# An antibody Fv against Mediator subunit 31

The starting design was an antibody Fv set against a largely helical face of a fungal Mediator of RNA polymerase II transcription subunit 31. All structures and binding changes here came from computation, and none was observed in an experiment.

Target sequence: MSEAIVPDSSMLSDSATQKTEPLNGMQEDKLAKERFEVELEFVQCLANPWYINFLAQQGYFDQPAFVNYLKYLRYWQKPEYARFVVYPNALAFLDLLQYQSFRDEMKKVEKATWVHEQQYFHWRWPNLQPQEE

Starting design: VH: DVQLQESGPSLVKPSQTLSLTCSVTGDSDDDPFRSWIRKFPGNRLEYMGYVLLGGMTFYNPSLKSRISITRDTSKNQYYLDLNSVTTEDTATYYCANGSGDYWGQGTLVTVSA VL: DIVLTQSPATLSVTPGNSVSLSCRASQSVSKYLHWYQQKSHESPRLLIKFASKLVSGIPSRFSGSGSGTDFTLSINSVETEDFGMYFCQQDLIEPYTFGGGTKLEIK

Numbering runs sequentially along each chain. Binder residues carry a VH or VL label, and the others belong to the target.

VH P32, L52 and L53 lay over L96 and Y99, while VH F33 rested on F102 and E105. VH M56 reached F93 and V115, and VH F58 met W114. The remaining contacts centred on a charged stretch of E105, K108, E110 and K111, addressed by VH Y50 and by VL Y32, D91, L92, E94 and Y96. Each round was compared with the best design up to that point, called the template.

## The charged stretch and W114

Round 1 made the swap VL D91→Y in CDR-L3. The aspartate had a salt bridge and a backbone hydrogen bond to K108, but also sat close to the like charge of E105. As far as predicted binding went, the swap was beneficial, and it entered the template.

Tyrosine kept the backbone bond and gave up the salt bridge, so relief from repulsion with E105 may have outweighed the lost pairing. Elsewhere, VH M56 moved from V115 to Q118, and VH F58 and VL E94 loosened against W114.

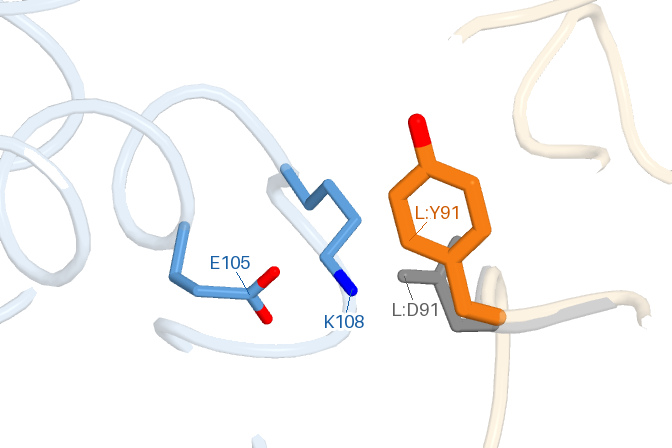
VL D91→Y beside E105 and K108, with the old side chain gray, the new one orange and target residues blue. In every panel, a dashed line is a polar contact in that particular model; a bond that most other predictions lack is treated as absent in the text.

Round 2 tried VH F58→I in CDR-H2, where the ring now only grazed W114. On a quick pass, the model suggested that this hurt binding, and the template stood.

Isoleucine did pack against W114, but VH Y50 and M56 lost their contacts with it. VH M56 also returned from Q118 to V115, and VH L52 picked up F102. The branched side chain may have disturbed the way its neighbours fitted around the tryptophan.

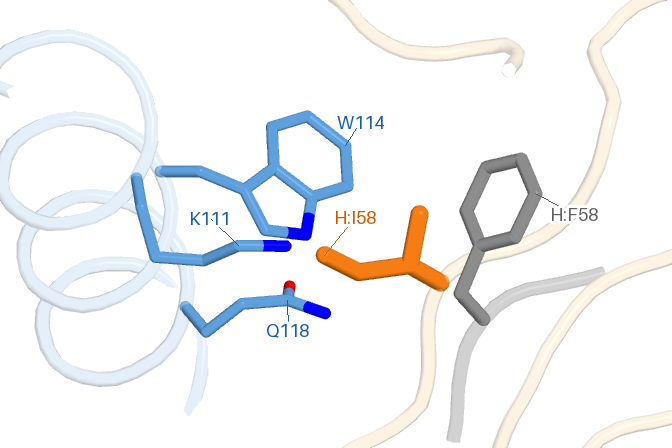
VH F58→I with K111, W114 and Q118.

## The patch around L96 and Y99

Round 3 combined VH P32→I and VH L53→I. The proline in CDR-H1 had lain against L96 and Y99, and the leucine in CDR-H2 against Y99. The pair appeared to leave predicted affinity far lower, and neither was kept.

Both isoleucines touched Y99, but the pose shifted. VH I32, D30 and F33 made new contacts with S101, while VH D31 lost its hydrogen bond there. VH positions 32 and 52 both let go of L96, and VH F33 left F102. Proline's rigidity may have held the loop in shape, though the two swaps could not be judged separately.

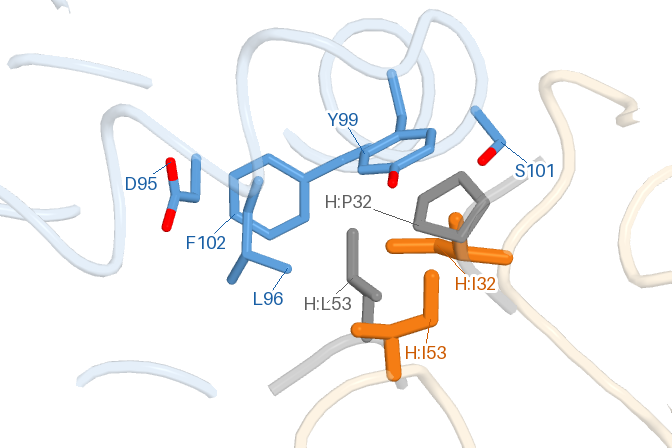
VH P32→I and VH L53→I with D95, L96, Y99, S101 and F102.

## VL around E110 and K111

Round 4 tested VL Y96→I, replacing a CDR-L3 tyrosine that hydrogen-bonded to K111. For modelled binding to the target, this was detrimental, so the tyrosine stayed.

Isoleucine found no steady contact and the pose moved, with VH F58 gaining W114 and VL I93 losing E110. A shorter side chain without a hydroxyl was probably a poor match for this polar spot.

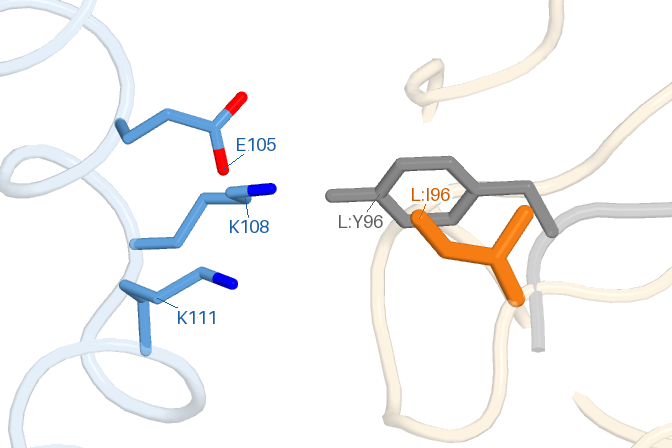
VL Y96→I with E105, K108 and K111.

Round 5 paired VL S30→K with VL E94→N. The CDR-L1 serine had no steady partner, whereas the CDR-L3 glutamate formed a salt bridge with K111. At a glance, the prediction was that the pair helped binding, and both joined the template.

The lysine brushed E110 and the asparagine brushed W114. VH L52 and F58 gained packing on W114, while the contact between VL I93 and E110 weakened. Closer packing around the tryptophan or a more positive charge near E110 might have offset the lost salt bridge, but neither swap could be credited alone.

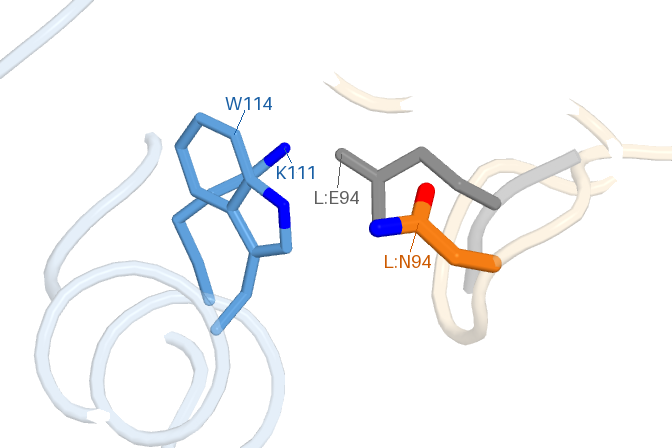
VL E94→N with K111 and W114.

## VH aromatics facing F102, K111 and W114

Round 6 introduced VH F58→N, at a ring that by now packed on W114. The swap seemed to leave computed affinity much lower and was dropped.

Asparagine still met W114, but VH L52 and M56 no longer did. A small polar amide was probably a weak substitute for a broad ring in this hydrophobic cluster.

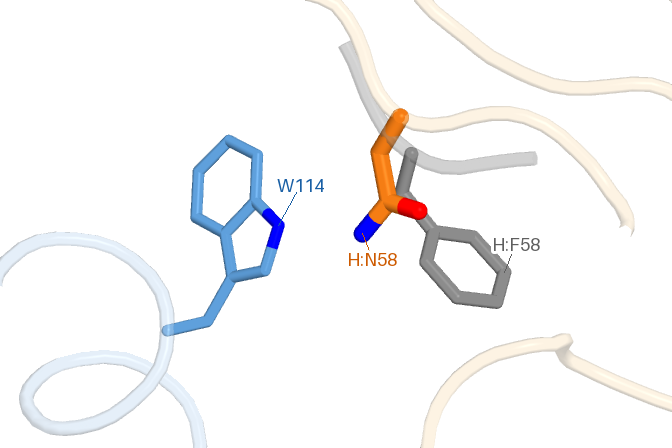
VH F58→N beside W114.

Round 7 made VH Y50→V. This CDR-H2 tyrosine both hydrogen-bonded to K111 and leaned on W114. Where predicted binding was concerned, the swap was severely detrimental, and the template was unchanged.

The model could not place the variant reliably, so its contacts were unknown. Valine lacks both the hydroxyl and the reach of tyrosine, and plausibly could do neither job.

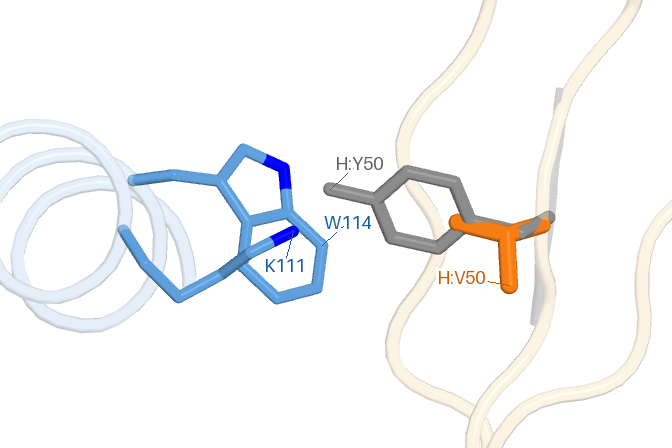
VH Y50→V laid onto the template's pose, with K111 and W114.

Round 8 tried VH F33→I in CDR-H1, where the ring lay against F102 and E105. A quick look at the prediction showed binding badly hurt, and phenylalanine was retained.

No trustworthy pose emerged here either. Isoleucine is also hydrophobic, so the ring's size and flat shape were likely what mattered.

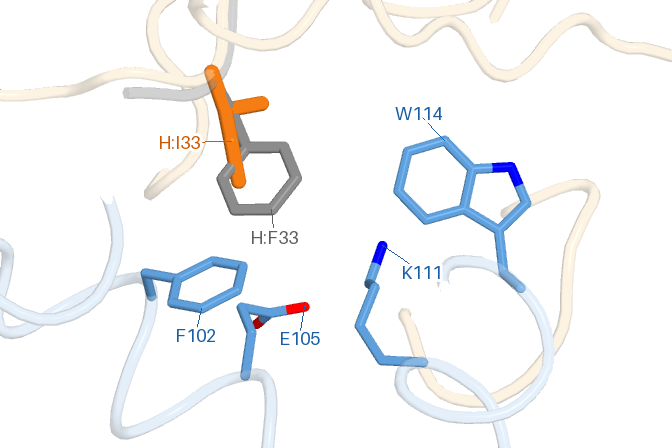
VH F33→I laid onto the template's pose, with F102, E105, K111 and W114.

Round 9 returned to the ring packed on W114 with VH F58→L. It seemed that leucine left predicted affinity lower, and it was not adopted.

Contact with W114 survived, but the pose shifted. Isoleucine, asparagine and leucine had all reached the tryptophan and all fallen short, the polar one furthest. That suggested a preference for an aromatic face, with aliphatic side chains only partial substitutes.

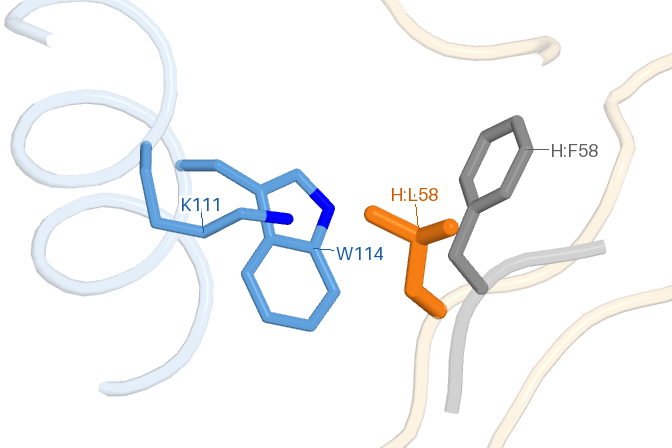
VH F58→L with K111 and W114.

## CDR-H1 beside S101

Round 10 tested VH D30→F, at an aspartate whose backbone hydrogen-bonded to S101. In terms of modelled binding, the swap was strongly detrimental and was set aside.

The variant had no dependable pose. A backbone bond could in principle survive a new side chain, so that contact alone did not explain the result. The ring may have crowded the site or altered the loop.

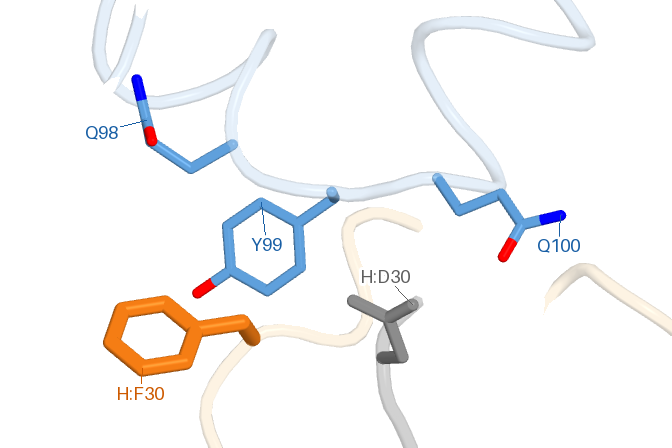
VH D30→F laid onto the template's pose, with Q98, Y99 and Q100.

## VL beside E110

Round 11 made VL I93→K in CDR-L3, where isoleucine only skimmed E110. A quick pass over the prediction suggested that it helped binding, and the lysine went into the template.

It made no steady target contact, leaving the gain unexplained by any direct interaction. Longer-range attraction to E110 was one possibility.

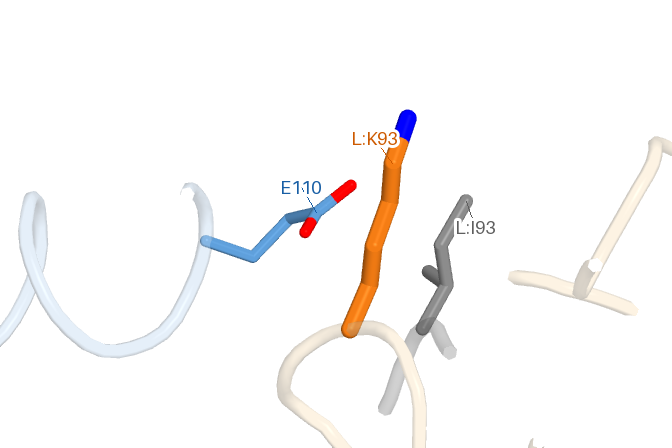
VL I93→K near E110.

Round 12 tried VL K30→R, replacing the lysine that lightly touched E110. This appeared to leave computed affinity about where it was, so lysine remained.

Arginine formed a salt bridge with E110, yet brought no clear advantage. The position was already positive, and a bridge open to water may repay little beyond the cost of ordering and desolvating its partners.

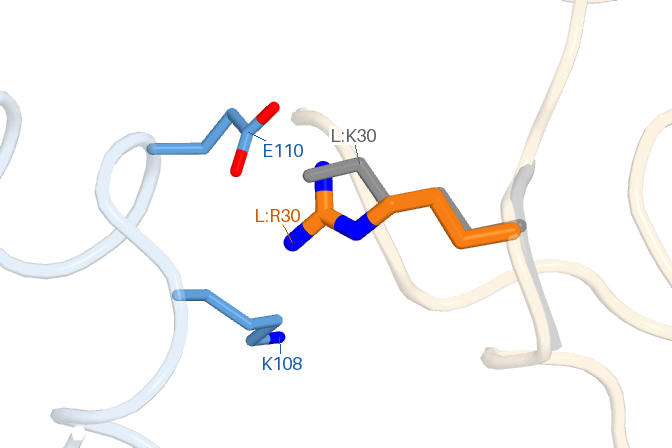
VL K30→R with K108 and E110.

## VH at the W125 loop and at F102

Round 13 introduced VH Y59→S in CDR-H2, where tyrosine rested on W125 and P126. As far as predicted binding went, the swap was about neutral, and the template kept its tyrosine.

Serine had no steady contact with the target, which suggested that packing on this loop contributed little.

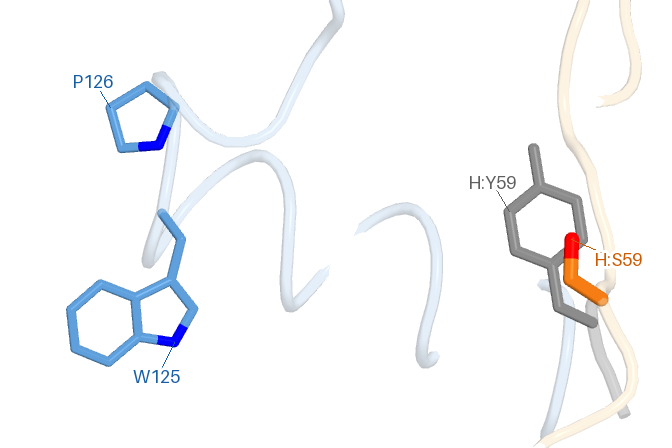
VH Y59→S with W125 and P126.

Round 14 repeated VH F33→I on the newer template, in which the ring touched K111 as well as F102 and E105. On a quick pass, it seemed to do great harm to modelled binding and was rejected.

Again the pose was unresolved. The lysine added at VL 93 had evidently not made the ring dispensable.

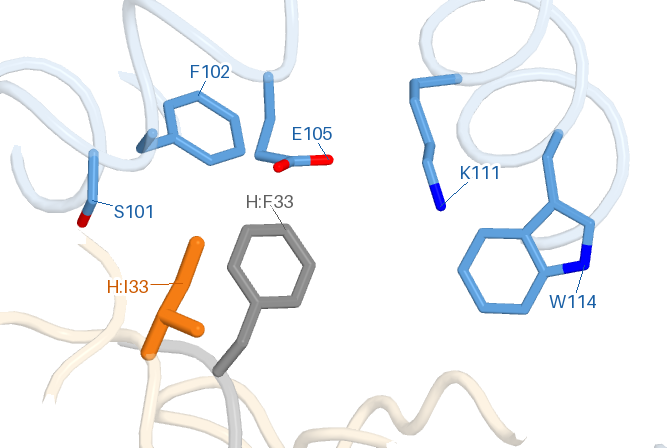
VH F33→I laid onto the template's pose, with S101, F102, E105, K111 and W114.

## What the target wanted

The best design was the round 11 template, carrying VL S30→K, D91→Y, I93→K and E94→N with VH unchanged. Its interface was modelled with confidence, and its predicted binding was far better than that of the start.

Final design: VH: DVQLQESGPSLVKPSQTLSLTCSVTGDSDDDPFRSWIRKFPGNRLEYMGYVLLGGMTFYNPSLKSRISITRDTSKNQYYLDLNSVTTEDTATYYCANGSGDYWGQGTLVTVSA VL: DIVLTQSPATLSVTPGNSVSLSCRASQSVKKYLHWYQQKSHESPRLLIKFASKLVSGIPSRFSGSGSGTDFTLSINSVETEDFGMYFCQQYLKNPYTFGGGTKLEIK

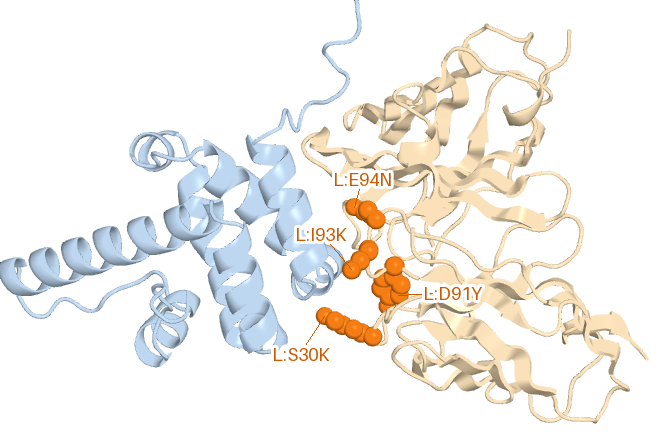
The whole final complex, with the target pale blue, the binder pale orange and side chains that differ from the start as orange spheres.

The predictions favored an aromatic core: VH F33 against F102, E105 and K111, VH Y50 bridging K111 and W114, and VH F58 on W114 alongside VH L52 and M56. They also favored tyrosine at VL 96, whose final hydrogen bonds reached E105, K108 and K111. Around L96, Y99 and S101, they supported keeping VH D30 and, at least as a pair, VH P32 and L53.

The modelled gains came from making VL less acidic and more basic, with neutral tyrosine at VL 91 near E105, lysine at VL 93, and VL K30 together with N94. Arginine served about as well at VL 30, and VH 59 tolerated serine. The predictions argued against shrinking the core aromatics, putting a bulky ring at VH 30, or placing an acid beside E105, and a salt bridge alone was a poor guide to which design they preferred.